# Shaping a minibinder for an S-protein homolog

The target is an S-protein homolog from Dipteronia, possibly a single domain of it. The binder is a 71-residue miniprotein.

Target sequence: MDMGLNLKLFHVILVMTSIFKVTLAGWNTKNTLVIQNSFRSNANSLYVHCKSDGDGHDLGEHWLAAGQKLSWSFHLSFWSSTSYHCYVQWANKKKYFVAFNDSIYKCCDNNESLTWFVGNRALLALNQKKDGKNRFIIQLDWLDH

Starting binder: MNEYEIFEVMVDIAKEIEGKDLVDQGEVSKRYLDDGVETLEIKYREEDGKKIMTLDVKYDGEEYENTFILN

The target's site combines hydrophobic strand residues (Phe117, Ala122, Leu124, Leu126, Phe136) with basic ones (Arg40, Arg121, Lys133, Arg135). The binder meets it with its first helix and third strand. All structures and binding changes here are computed, with no measurement to confirm them.

Every substitution is made in the binder and compared with the current lead, the best design so far. Residues numbered above 71 are always the target's.

## Step 1

Problem: Tyr64 rests against target Asn134 and Phe136, while Ile69 has no steady contact. What happens with isoleucine in place of Tyr64 and methionine in place of Ile69?

Solution: The variant scores far below the starting design and has no reliable pose. Losing the aromatic ring may be responsible, but neither substitution is tested alone.

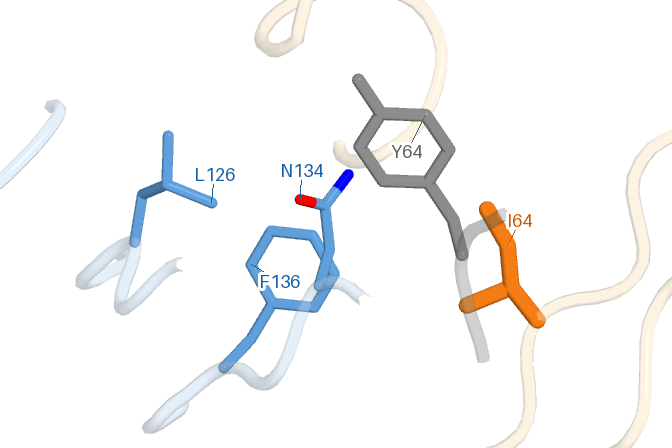
Isoleucine in place of Tyr64 near target Leu126, Asn134 and Phe136, with the old side chain gray, the new one orange and target residues blue. The close-ups each come from a single predicted structure, whose polar contacts are dashed; the text goes by what most predictions agree on, which may be fewer bonds.

## Step 2

Problem: Glu3 touches target Phe117 and Leu126, and Glu8 forms a salt bridge with target Arg40 and touches Arg121. How do asparagine in place of Glu3, aspartate in place of Glu8 and phenylalanine in place of Tyr64 fare?

Solution: Predicted binding is greatly impaired, and the model cannot place the binder confidently. Shorter side chains or the missing tyrosine hydroxyl could each contribute.

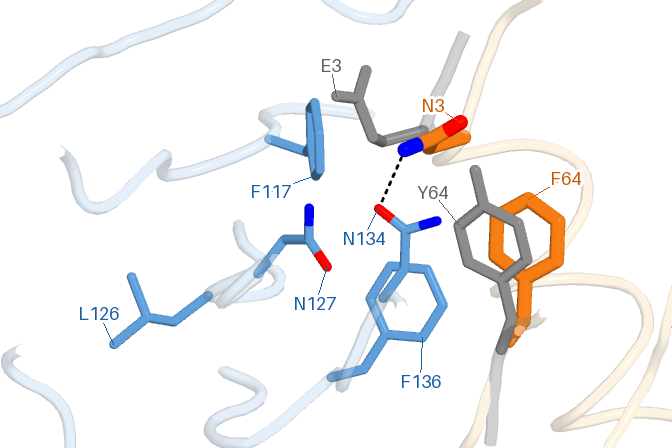
Asparagine in place of Glu3 and phenylalanine in place of Tyr64, with target Phe117, Leu126, Asn134 and Phe136.

## Step 3

Problem: Glu65 forms salt bridges with target Lys133 and Arg135, and its backbone bonds to Asn134. What does lysine in place of Glu65 do?

Solution: By the model, this variant is far less likely to bind, and no dependable pose emerges. A positive charge between two basic residues probably turns attraction into repulsion.

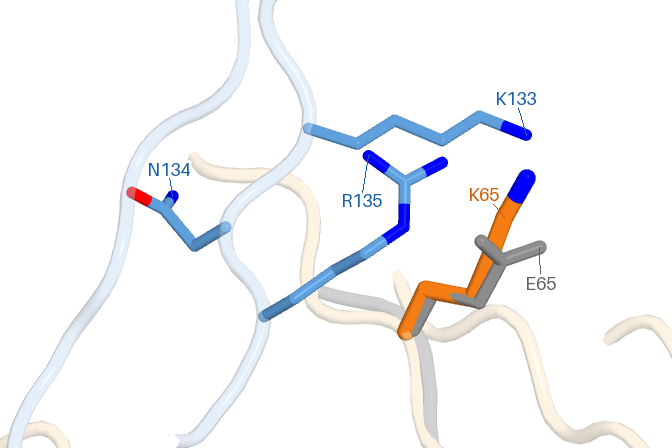
Lysine in place of Glu65, overlaid on the earlier pose beside target Lys133, Asn134 and Arg135.

## Step 4

Problem: Glu8 pairs with target Arg40, Val11 grazes Arg121, and Phe68 has no steady contact. What about methionine in place of Glu8, phenylalanine in place of Val11 and tryptophan in place of Phe68?

Solution: The design scores about level with the current lead, which stays. Met8 loses the salt bridge but still touches Arg121, the new rings add no steady contact, and Asn66 leaves target Phe136. The bridge seems dispensable in this combination.

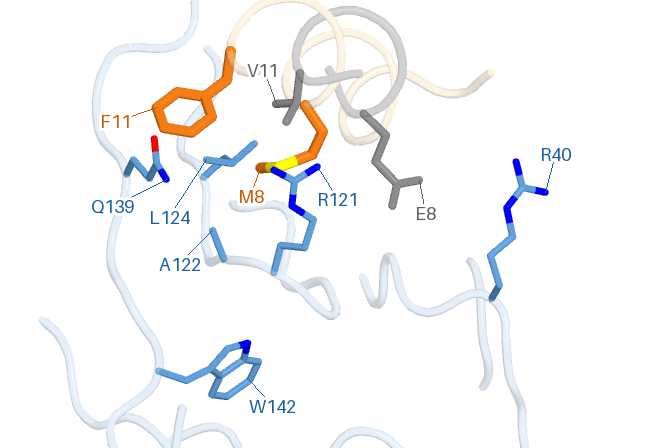
Methionine in place of Glu8 and phenylalanine in place of Val11, near target Arg40 and Arg121.

## Step 5

Problem: Glu65 reaches both Lys133 and Arg135 on the target. How does aspartate in place of Glu65 compare?

Solution: It is predicted to impair binding. Asp65 keeps the backbone bond to Asn134 and touches Arg135, but forms neither salt bridge. Reach apparently matters here as well as charge.

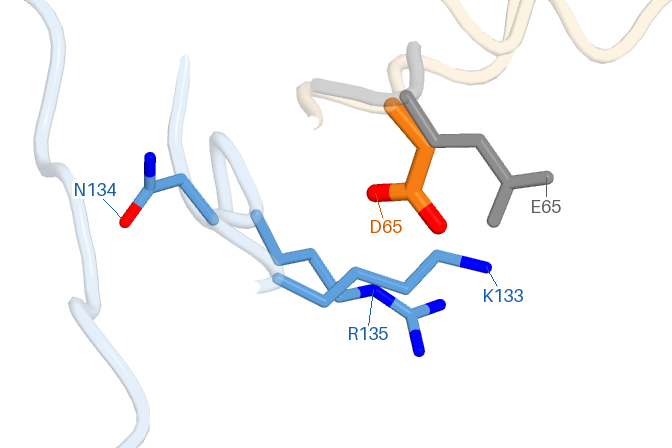
Aspartate in place of Glu65, with target Lys133, Asn134 and Arg135.

## Step 6

Problem: Tyr4 nestles among target Ser38, Phe117, Gly119, Ala122 and Leu124, hydrogen bonding to the backbone from Asn120 to Ala122. Val11 skims Arg121, and Asn66 touches Phe136. What follows from alanine in place of Tyr4, serine in place of Val11 and glutamine in place of Asn66?

Solution: The variant scores far below the current lead, without a trustworthy pose. Emptying the tyrosine's pocket is the likeliest cause, though it is not isolated.

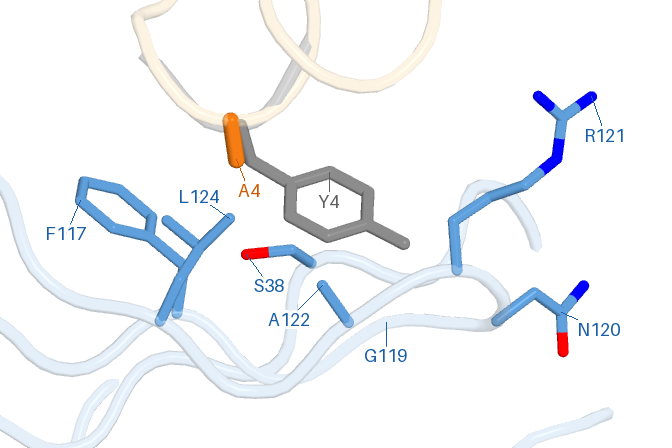
Alanine in place of Tyr4, overlaid on the earlier pose near target Ser38, Phe117, Ala122 and Leu124.

## Step 7

Problem: Glu3 lies against target Phe117 and Leu126, and Tyr44 has no steady contact. What comes of alanine in place of Glu3 and asparagine in place of Tyr44?

Solution: The pair is predicted to improve binding and is carried forward. Ala3 keeps both contacts, Asn2 now reaches Phe117, and Val11 settles against Arg121, although Tyr4 loses its bond to Ala122. Removing a charge from a hydrophobic patch plausibly helps, but Asn44, still off the interface, may also contribute.

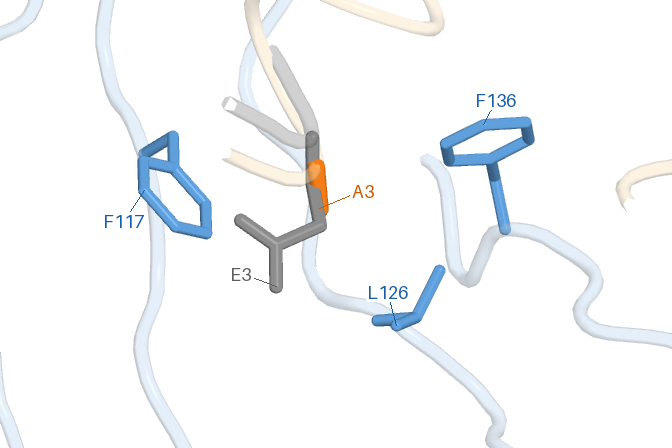
Alanine in place of Glu3, with target Phe117, Leu126 and Phe136.

## Step 8

Problem: Phe7 sits against target Ala122, Leu124, Phe136 and Ile138. What is the effect of valine in place of Phe7?

Solution: The model finds binding far less likely and settles on no clear pose. Valine is hydrophobic but probably too small to fill this space.

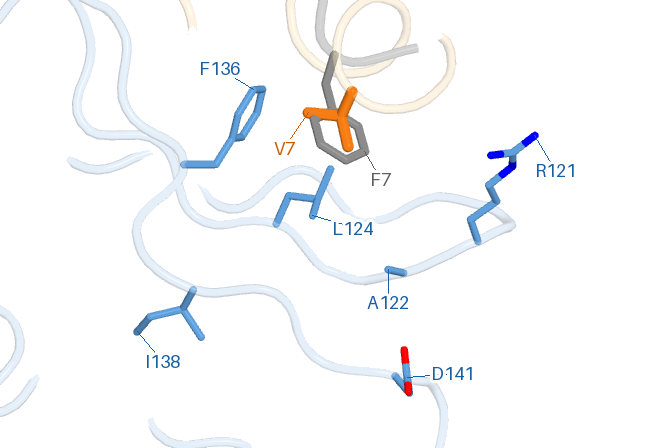
Valine in place of Phe7, with target Ala122, Leu124, Phe136 and Ile138.

## Step 9

Problem: At the same hydrophobic patch, what does tryptophan in place of Phe7 do?

Solution: It scores above the current lead and replaces it. Trp7 touches target Arg121, Ala122, Leu124, Phe136 and Gln139, and hydrogen bonds to Gln139. The pose shifts: Glu8 gains a salt bridge with Arg121, which Lys15 also nears, while Asn2, Ala3 and Val11 lose contacts. The larger ring likely fills the space better while offering a hydrogen bond donor.

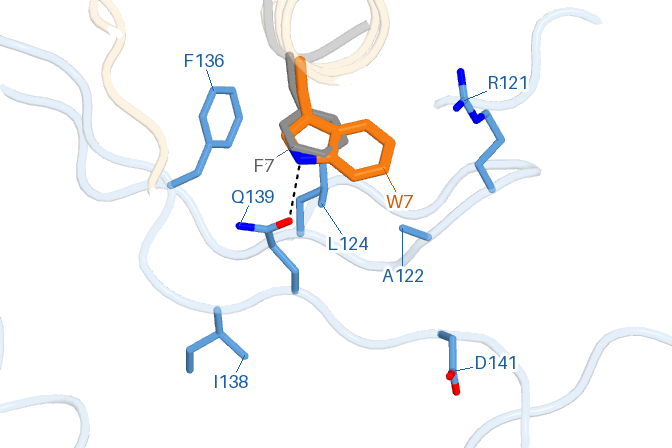
Tryptophan in place of Phe7, with target Arg121, Leu124, Phe136 and Gln139.

## Step 10

Problem: Thr39, Glu41 and Glu46, in the binder's first strand, have no steady target contact. How do serine in place of Thr39 and lysines in place of Glu41 and Glu46 fare?

Solution: This design is more likely to bind, by the model, and becomes the current lead. The new residues stay off the target, so the effect is probably indirect. Glu63 gains a backbone bond to target Gly132, Tyr64 reaches Leu126 and Glu65 touches Arg135, while Asp56 and Glu65 lose contacts with Lys133.

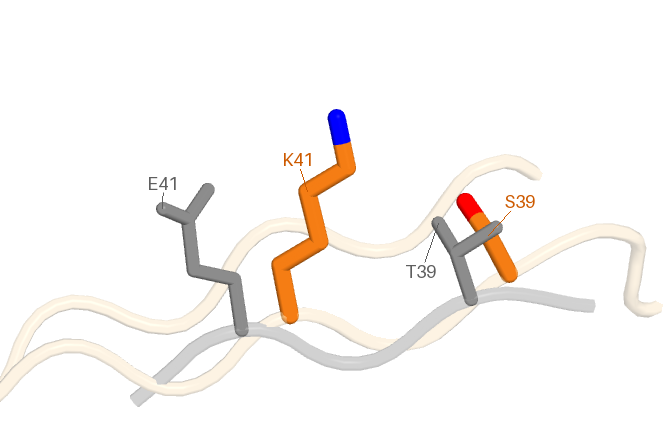
Serine in place of binder Thr39 and lysine in place of Glu41, with no target residue close enough to draw.

## Step 11

Problem: Asp21 sits in a binder loop with no steady target contact. What about serine in place of Asp21?

Solution: The variant scores below the current lead. The contacts are unchanged and offer no explanation.

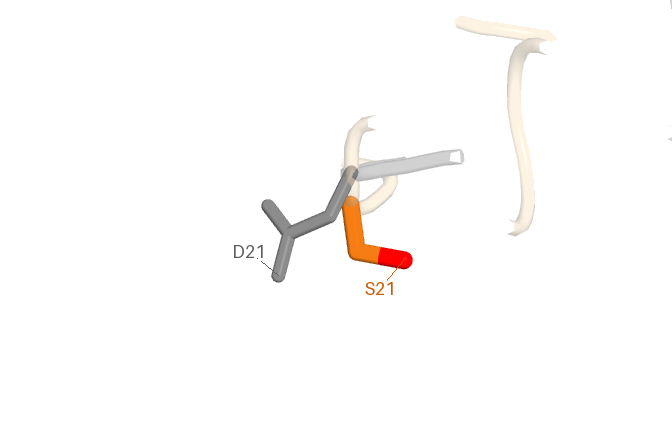
Serine in place of Asp21, with no target residue nearby.

## Step 12

Problem: Asp12 forms a salt bridge with target Arg121, while Gly26 and Asp35 lack steady contacts. What happens with tryptophan in place of Asp12, alanine in place of Gly26 and asparagine in place of Asp35?

Solution: Together they are predicted to impair binding. Trp12 only brushes Arg121, and Glu63 loses its bond to Gly132. Losing the Asp12 charge pair may outweigh the salt bridges that Asp56 and Glu65 regain.

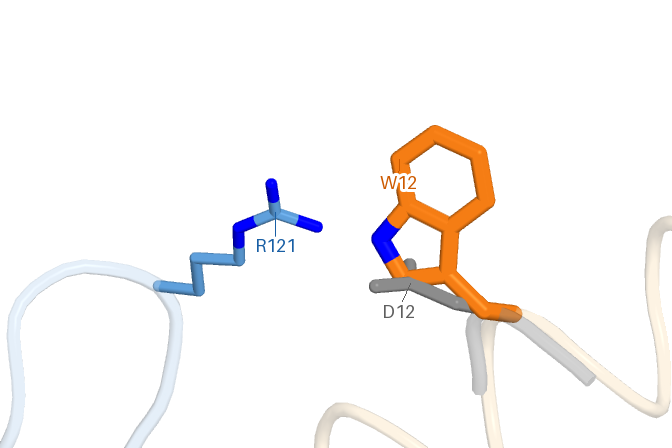
Tryptophan in place of Asp12, beside target Arg121.

## Step 13

Problem: Glu5 pairs with target Arg40 and Asp12 with Arg121. Glu63 touches Lys133 and bonds through its backbone to Gly132 and Asn134. How do leucine in place of Glu5, asparagine in place of Asp12 and isoleucine in place of Glu63 compare?

Solution: The model rates binding less likely. Leu5 merely touches Arg40, Asn12 has no steady contact, and Ile63 keeps its bonds to Asn134 but not Gly132. Removing acids from beside a basic surface is a plausible cause, though no single substitution can be blamed.

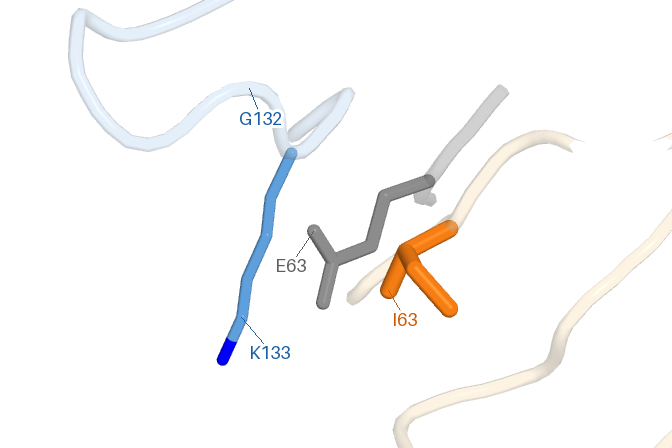
Isoleucine in place of Glu63, with target Gly132 and Lys133.

## Step 14

Problem: Asp24 is a binder loop residue without steady target contact. What does glutamate in place of Asp24 do?

Solution: It scores below the current lead. Glu24 stays off the target, but Asp12 loses its salt bridge with Arg121 as Glu65 gains one with Arg135. The loop may influence how the first helix sits.

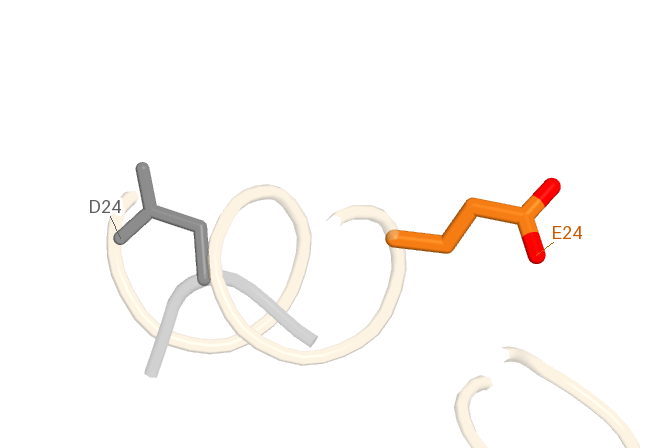
Glutamate in place of Asp24, with the old binder overlaid on the new pose and no target residue nearby.

## Step 15

Problem: Val37, in a binder loop, has no steady target contact either. What is the effect of isoleucine in place of Val37?

Solution: Predicted binding is impaired. Ile37 adds no contact, and Glu5 loses its salt bridge with target Arg40, perhaps through a small packing change within the binder.

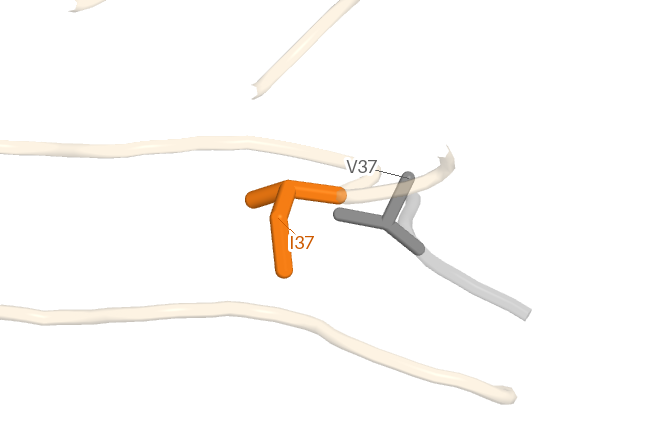
Isoleucine in place of Val37, with no target residue close enough to draw.

## Step 16

Problem: Gly26, in the binder's second helix, has no steady target contact. How does alanine in place of Gly26 fare alone?

Solution: It scores about the same, with unchanged contacts, and is not kept. The loss in step 12 therefore more likely comes from position 12 or 35.

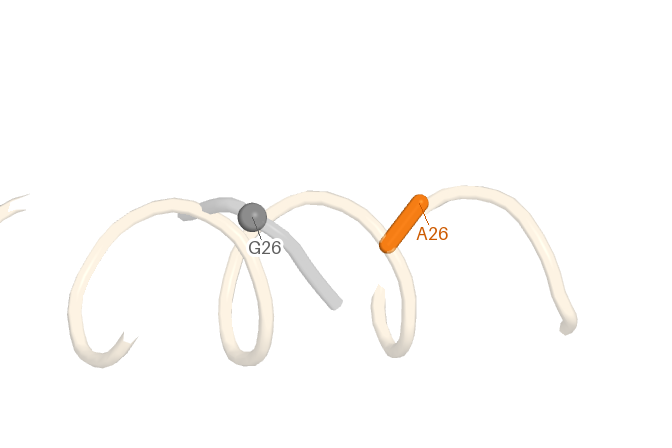
Alanine in place of Gly26, with the old binder overlaid on the new pose and no target residue nearby.

## What the target wants

The best design comes from step 10 and carries Ala3, Trp7, Ser39, Lys41, Asn44 and Lys46. It scores far above the start, with a confidently predicted interface.

Final binder: MNAYEIWEVMVDIAKEIEGKDLVDQGEVSKRYLDDGVESLKIKNRKEDGKKIMTLDVKYDGEEYENTFILN

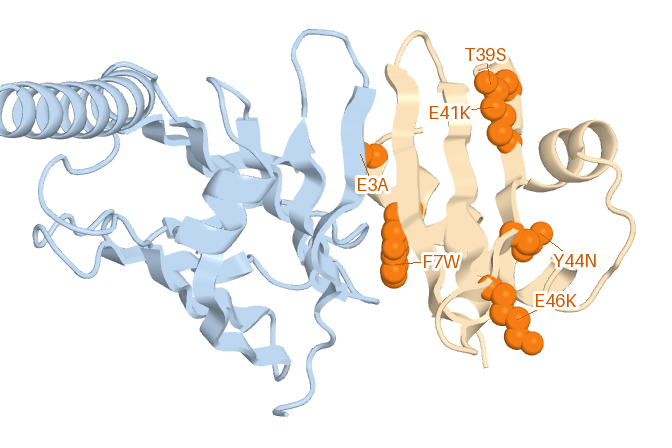
The final complex, with the target pale blue, the binder pale orange and side chains that differ from the start as orange spheres.

The predictions favor aromatic anchors on the binder's first helix: tyrosine at position 4 against target Phe117 and Leu124, and tryptophan at 7, reaching Phe136 and Gln139. Alanine appears to suit position 3. Acids at 5, 8 and 12 meet target Arg40 and Arg121, though the one at 8 seems replaceable.

In the third strand, the predictions favor backbone pairing with the target from Gly132 to Phe136, tyrosine at 64, and glutamate over aspartate or lysine at 65, although its salt bridges are absent from the final model. They disfavor shrinking the aromatic anchors, stripping acids from beside the arginines, and assuming that binder loop positions such as 21, 24 and 37 are free to change.